# Fitting a helical minibinder to a Halanaerobium terminase

This site on a terminase from Halanaerobium posed a problem of mixed chemistry. Aliphatic and aromatic side chains, many on helices, lay among lysines, arginine and acidic residues, so a binder had to cover nonpolar surface while accommodating the charges beside it.

Target sequence, possibly a single domain: MSRKIGRTKDNELIKVYSAAEKYVVDIDSVTIGQFDTPGKAEEVAKVEMLRSYGLDYEQAREIVNSNIIISYNFLSDWKEKTDQKVEVVQKGKKWITKINGAYRGEADTKEDAERTADFILVSKQHPKWTVQQCWDYVDQERGS

Starting binder, with 64 residues and three helices: SEIARILRILYRAIEGAPSLEIIHRLQDVFDFFSDIAEELGDEEAEREERRLSRRIARLIRERR

Predicted complex (target, then binder):
Amino acid sequence: MSRKIGRTKDNELIKVYSAAEKYVVDIDSVTIGQFDTPGKAEEVAKVEMLRSYGLDYEQAREIVNSNIIISYNFLSDWKEKTDQKVEVVQKGKKWITKINGAYRGEADTKEDAERTADFILVSKQHPKWTVQQCWDYVDQERGS
Amino acid sequence: SEIARILRILYRAIEGAPSLEIIHRLQDVFDFFSDIAEELGDEEAEREERRLSRRIARLIRERR
Repeated sequence: MSRKIGRTKDNELIKVYSAAEKYVVDIDSVTIGQFDTPGKAEEVAKVEMLRSYGLDYEQAREIVNSNIIISYNFLSDWKEKTDQKVEVVQKGKKWITKINGAYRGEADTKEDAERTADFILVSKQHPKWTVQQCWDYVDQERGS
Repeated sequence: SEIARILRILYRAIEGAPSLEIIHRLQDVFDFFSDIAEELGDEEAEREERRLSRRIARLIRERR
């Protein structure tokens, strides 16, 4: 009687199951806690999932307790895409950078909006680089 | 709205994040709740998403 709750940012499976009249939370093969009710075990599991993405305990707990109907199983289905869909669109006098439909910035020229897109892609490919290292790389590659 | 509140929590976490890597992870969570807001037609949350997305873009641009 095991129920998959989701996965951490590192794709570690988080599950809840009953054993010896307790509800156990595991991340992969490691038990992280035992609880008296399935609701508490699920709460803990969801909190730990959100914490793996960078939220602190209070932030994660506040989101979990928000009564949003949609299951947090969404994070187990959420994959970091290897391809990023870049769009640069004009809106009035501004040029908007979107990645996978999400707003990422605006600029006065199309070239600057495209430069922003390049920066975001570089920063995702090089997660250990600083912001300045990413900009320096982008500008070197663009021949400025 | 509950989703607007969640987006503000995520913004605060992004504001305090120690690296671009963490910011990108938190943006993924932010975008997921933004998609839920759109699906549900939560206009307050959609307005908040637009406001906070501009702030996040500025934070990243100004980050050292």

All structures and outcomes here came from computation, and none was measured. Each round mutated the parent sequence, meaning the best binder so far, and was compared with it. Mutations were carried forward only where stated.

## The patch around target Val131

Round 1 made R63F, and the modelled interaction was essentially unchanged. In the binder's C-terminal tail, arginine and phenylalanine both rested against target Val131. The nonpolar stem of arginine may already have supplied what that valine could use.

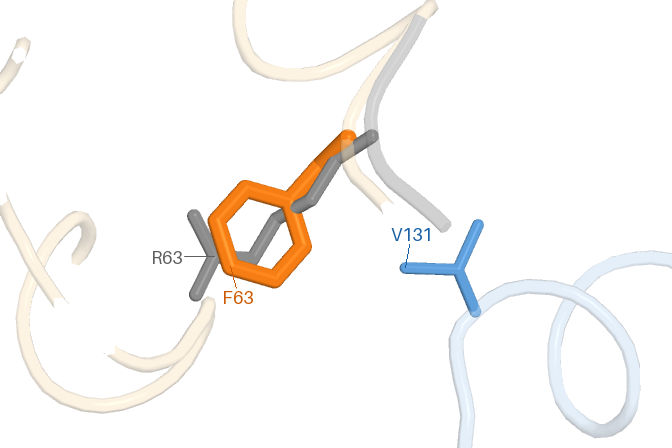
R63F beside target Val131, with the old side chain gray, the new one orange and the target blue. Only one of the repeated predictions is pictured each time, with dashes for its possible hydrogen bonds; the discussion ignores those that don't recur across predictions.

Round 2 introduced L20F, which weakened the modelled interaction. Binder Leu20, on helix 2, had lain against target Phe119 and Val131. Phenylalanine kept both partners and reached target Ser123, but the salt bridge from binder Glu21 to target Lys128 disappeared. The larger ring may have displaced this end of the helix.

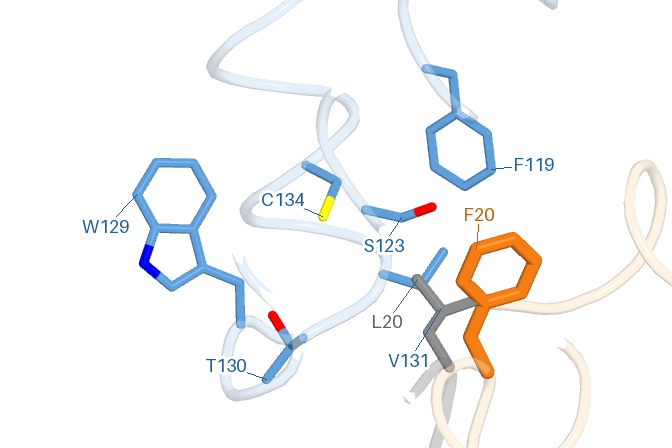
L20F with target Phe119, Ser123 and Val131.

## The target-facing sides of helices 1 and 2

With L10E/D28M in round 3, the modelled interaction became much weaker. Binder Leu10 had met target Leu55 and Ile63 from helix 1, and binder Asp28 had met target Trp78 from helix 2. The variant could not be placed reliably. Forcing a carboxylate between aliphatic residues was a plausible cause, although neither mutation was tested alone.

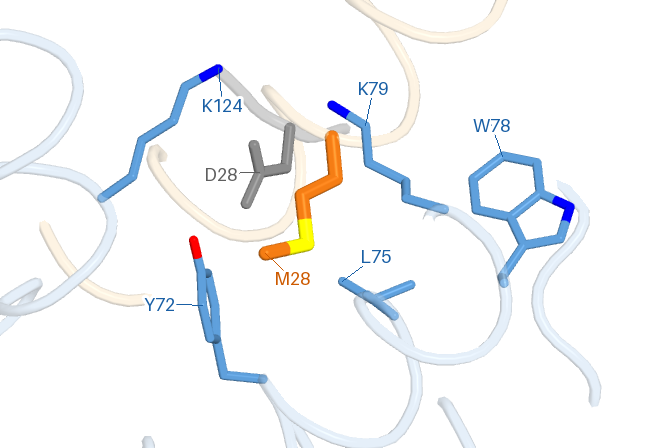
D28M with target Trp78, Lys79 and Lys124.

Round 4 combined A13I/L20N and greatly weakened the modelled interaction. Binder Ala13, on helix 1, had only grazed target Leu55 and Gln59, and no dependable arrangement emerged for the variant. Isoleucine might have crowded that spot, or polar asparagine might have been a poor partner for target Phe119 and Val131.

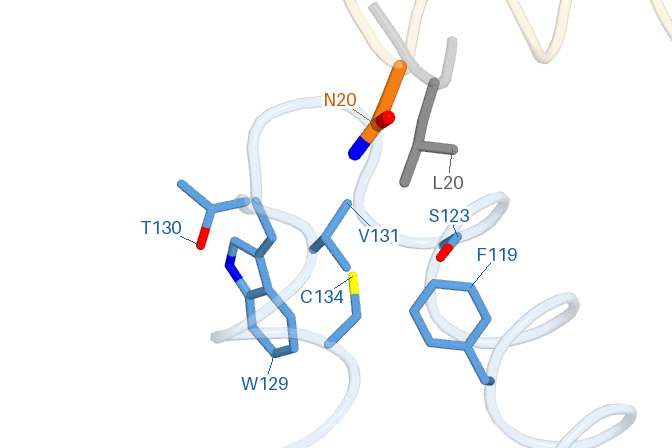
L20N with target Phe119, Trp129 and Val131.

After F32L/R64K in round 5, the modelled interaction stayed about level. On helix 2, leucine preserved the phenylalanine's contact with target Phe74 and added Leu75, suggesting that a ring was dispensable there. The binder's terminal residue remained loosely associated with the region around target Val131, while binder Arg5 lost its salt bridge to target Glu62.

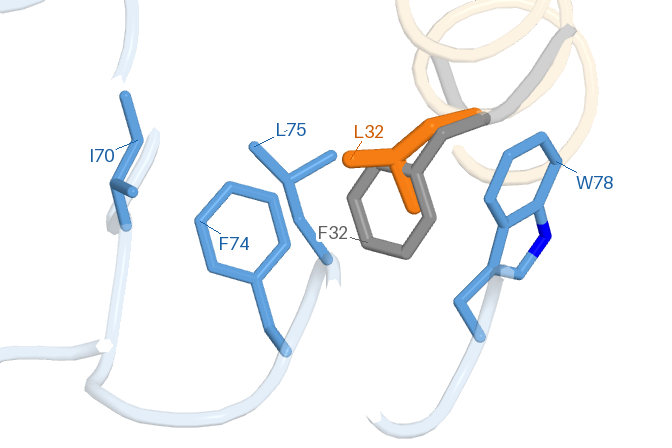
F32L with target Phe74, Leu75 and Trp78.

Round 6 tried F33P, and the modelled interaction was far weaker. Binder Phe33 had leaned on target Ile63, whereas the variant's position was uncertain. Proline lacks the amide hydrogen needed for helical hydrogen bonding, so it probably disturbed helix 2 as well as removing nonpolar surface.

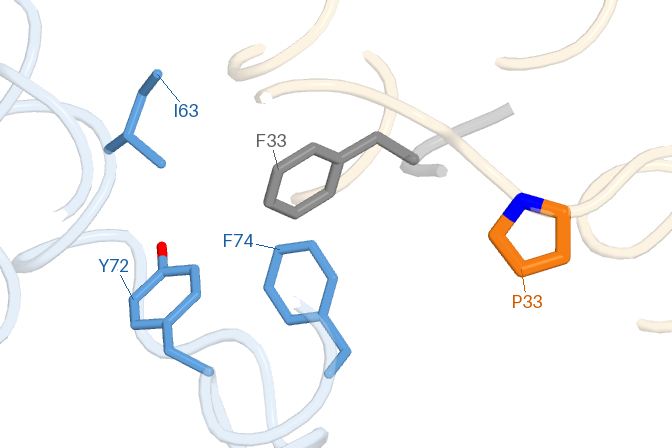
F33P, laid onto the parent's pose, with target Ile63, Tyr72 and Phe74.

In round 7, L20A/L26M gave a weaker modelled interaction. Methionine retained the contacts of binder Leu26, on helix 2, with target Gly54 and Leu55. Alanine gave up target Phe119 and Val131, forming a backbone hydrogen bond with Trp129 instead. Further hydrogen bonds involving backbone atoms linked binder Glu21 and Ile60 to target Pro127 and Trp135, respectively. These apparently could not replace the lost nonpolar contact, though methionine may also have carried a cost.

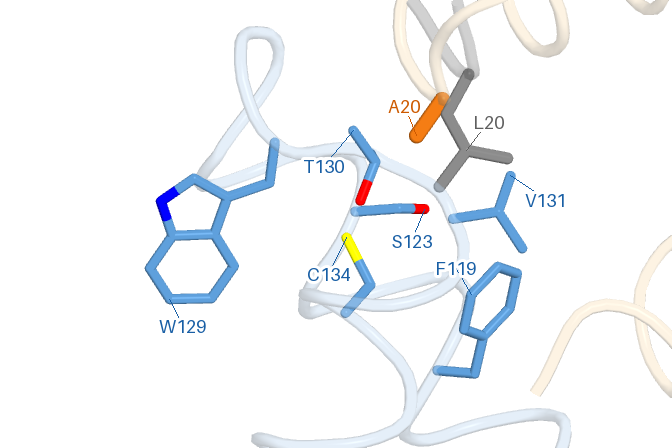
L20A with target Phe119, Trp129 and Val131.

## Helix 3 and the target's strands

Round 8 exchanged one cation for another, R54K, with little effect on the modelled interaction. Both residues lay against target Tyr103, consistent with their similar long, flexible stems. Elsewhere, binder Asp35 reached target Trp78, and binder Arg61 approached the like charge of target Arg115.

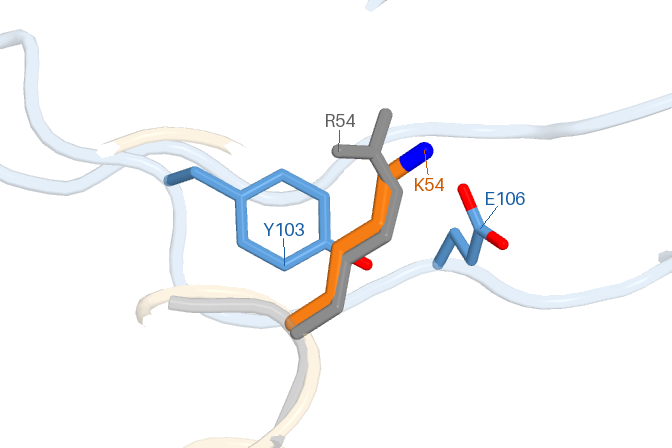
R54K with target Tyr103 and Glu106.

## The surface from target Tyr53 to Ile68

Round 9 made I3G/A37V, and the modelled interaction grew stronger. Glycine surrendered most of the contact between binder Ile3, on helix 1, and target Ile68. Position 37, on helix 2, had no persistent target partner before or after. However, binder Ile36 now met target Ile68, and binder Leu26 gained target Tyr53. The helices may have settled differently, but neither mutation could be credited separately. Both entered the parent sequence.

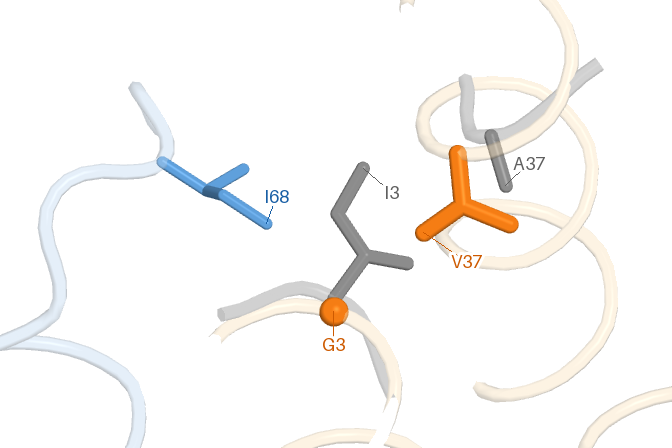
I3G/A37V with target Ile68.

A13W/Q27V, in round 10, left the modelled interaction much weaker. Binder Ala13 had sat at the edge of target Leu55 and Gln59, and binder Gln27 had brushed target Arg104 from helix 2. The variant yielded no trustworthy placement. As in round 4, bulk at position 13 was a possible cause, confounded by a second mutation.

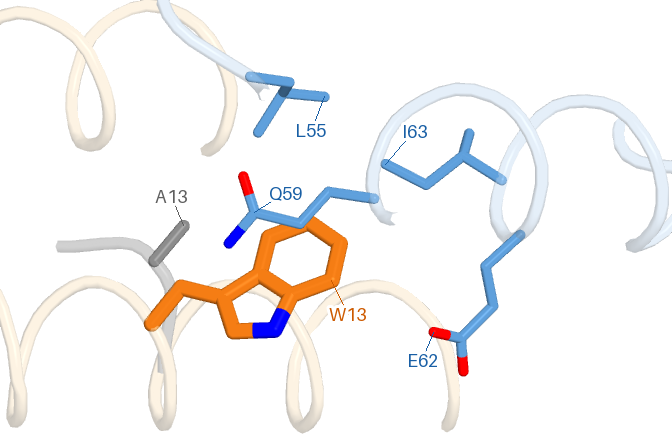
A13W with target Leu55, Gln59, Glu62 and Ile63.

Round 11 introduced R25N, which strengthened the modelled interaction and was kept. This helix 2 position touched target Lys9 and Tyr53 with either side chain. Neutral asparagine probably relieved repulsion from the lysine, whose charge had lain close to the arginine in the starting design. Target Ile68 also changed partners, gaining binder Glu2 and losing binder Phe33 and Ile36.

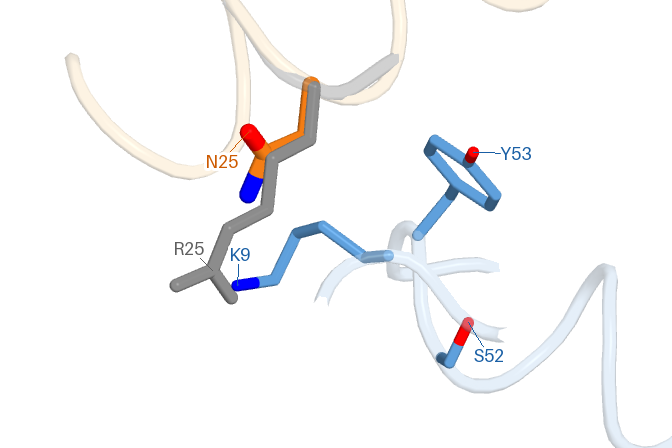
R25N with target Lys9, Ser52 and Tyr53.

## Along helix 2

Round 12 paired E21D/D28S, and the modelled interaction hardly moved. The shorter acid at position 21 stayed against target Pro127 but lost the salt bridge to Lys128, while serine fitted closer to target Trp78. Either both effects were small or they offset each other.

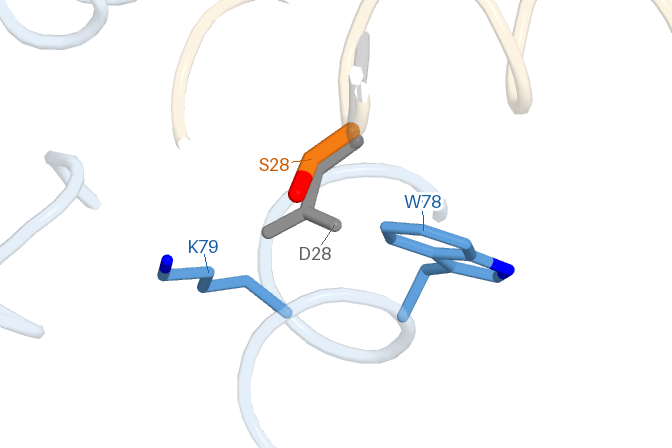
D28S with target Trp78 and Lys79.

With L26A/Q27E in round 13, the modelled interaction weakened. Binder Leu26 had covered target Tyr53, Gly54 and Leu55, whereas alanine made only a backbone hydrogen bond to Tyr53. Glutamate gained a salt bridge with target Arg104, and binder Ala13 closed against target Leu55. The new ion pair, which would cost some hydration, may have been worth less than the leucine's nonpolar coverage.

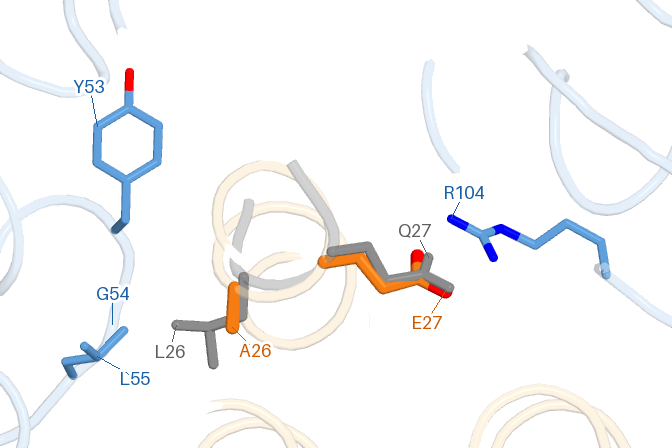
L26A/Q27E with target Tyr53, Gly54, Leu55 and Arg104.

L20I/R61H followed in round 14, leaving the modelled interaction much as before. Isoleucine touched target Val131 as leucine had, in keeping with their matching size. On helix 3, histidine removed a like-charge approach to target Arg115 but only skimmed that residue and Trp135.

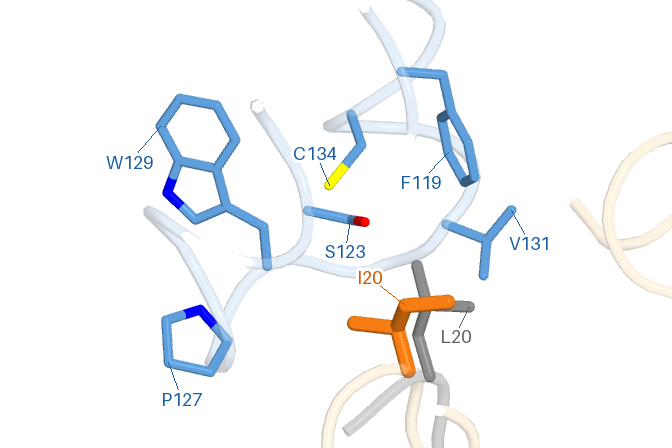
L20I with target Phe119, Ser123 and Val131.

Round 15 tested F33I/L40I, and a stronger modelled interaction resulted. Binder position 33 moved from target Ile63 and Ile70 to Ile69, while position 40 remained at the fringe of target Ile68. Binder Asp28 gained target Tyr53, and binder Phe32 exchanged target Leu75 for Asp77. A smaller hydrophobe at 33 may have let helix 2 seat better, although the mutations were not separated. Both joined the parent sequence.

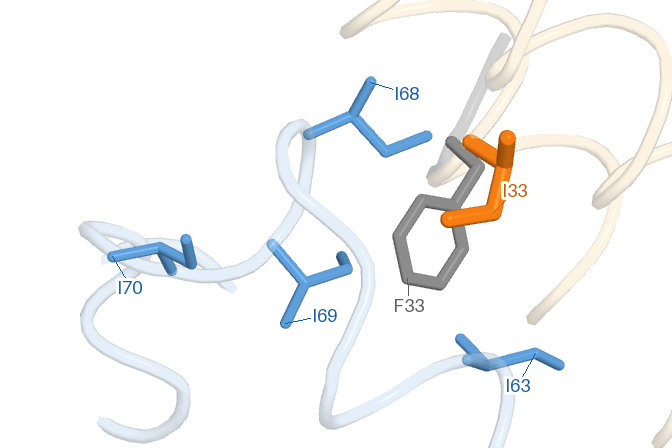
F33I with target Ile63, Ile68, Ile69 and Ile70.

## Polar neighbours of helices 1 and 2

In round 16, E2D/D31N made the modelled interaction weaker. Binder Glu2 had rested on target Ser66 and hydrogen-bonded to the backbone of Asn67, but the shorter aspartate scarcely reached either. Asparagine at 31 lost the salt bridge to target Arg104 and merely grazed Ala102. Binder Gln27 gained a hydrogen bond to that arginine, while binder Asp28 left target Tyr53. Lost reach, lost charge or both could have been responsible.

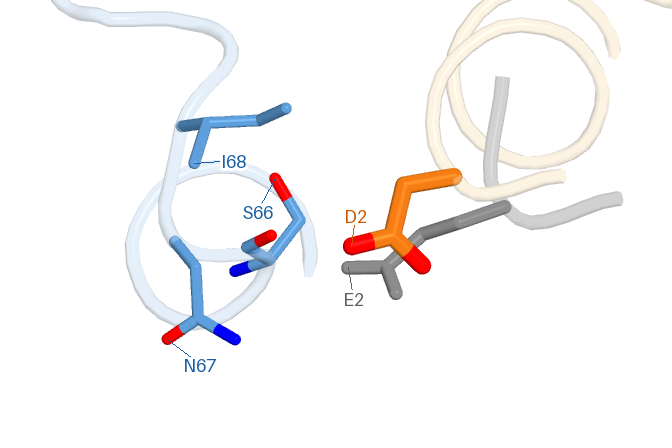
E2D with target Ser66, Asn67 and Ile68.

Round 17 added a hydroxyl through A13S, and the modelled interaction became weaker. Serine formed a hydrogen bond with target Gln59, which alanine had hardly touched. Along helix 2, binder Asp28 traded target Tyr53 for a salt bridge with Lys79, binder Asp31 replaced Val29 against target Trp78, and binder Phe32 returned from target Asp77 to Leu75. The hydroxyl may have been costly to dehydrate beside target Leu55, or may have shifted the binder's seating.

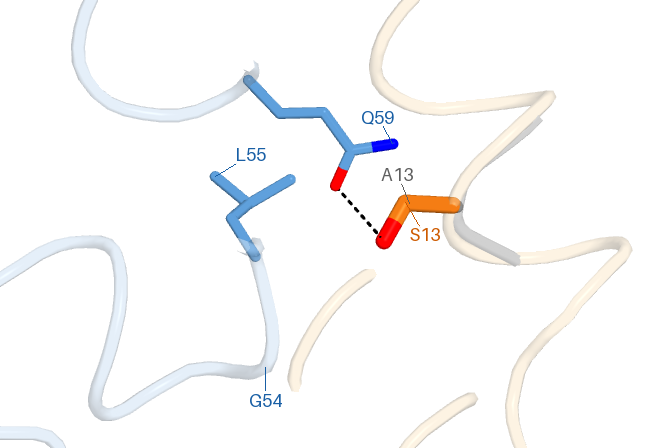
A13S with target Gly54, Leu55 and Gln59.

## The interface as a whole

The best design came from round 15 and carried I3G/R25N/F33I/A37V/L40I. Its modelled interaction was much stronger than that of the starting binder, and its interface was predicted with confidence.

Final sequence: SEGARILRILYRAIEGAPSLEIIHNLQDVFDFISDIVEEIGDEEAEREERRLSRRIARLIRERR

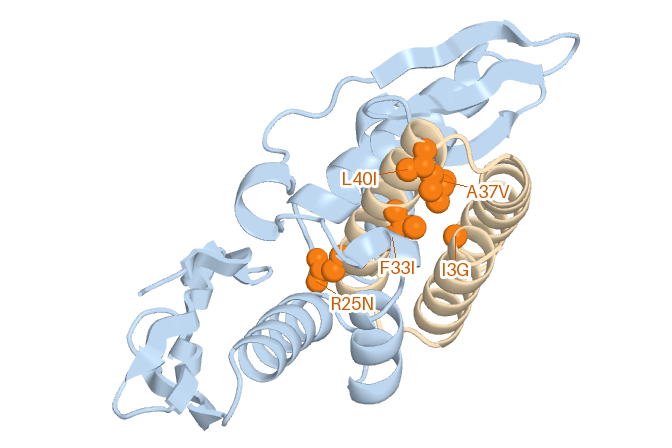
The final complex, with the target pale blue, the binder pale orange and side chains that differ from the start as orange spheres.

The predictions favored an aliphatic centre. Binder Ile6, Ile9 and Leu10 surrounded target Ile63, binder Leu26 and Val29 covered target Tyr53 to Leu55, and binder Ile33 and Ile36 met target Ile69 and Ile68. Leucine or isoleucine suited binder position 20, against target Val131. The binder's Gly3 with Val37, and Ile33 with Ile40, were supported only as pairs.

Around this centre, the predictions favored neutral asparagine at binder position 25 beside target Lys9, alanine at 13, and retention of the binder's Glu2 and Asp31 facing target Asn67 and Arg104. They disfavored proline at 33, phenylalanine at 20 and serine at 13. Paired mutations also cautioned against charge at 10, bulk at 13, a small or polar residue at 20 and truncation at 26. New hydrogen bonds or salt bridges did not rescue variants that gave up the nonpolar contacts at 20 or 26.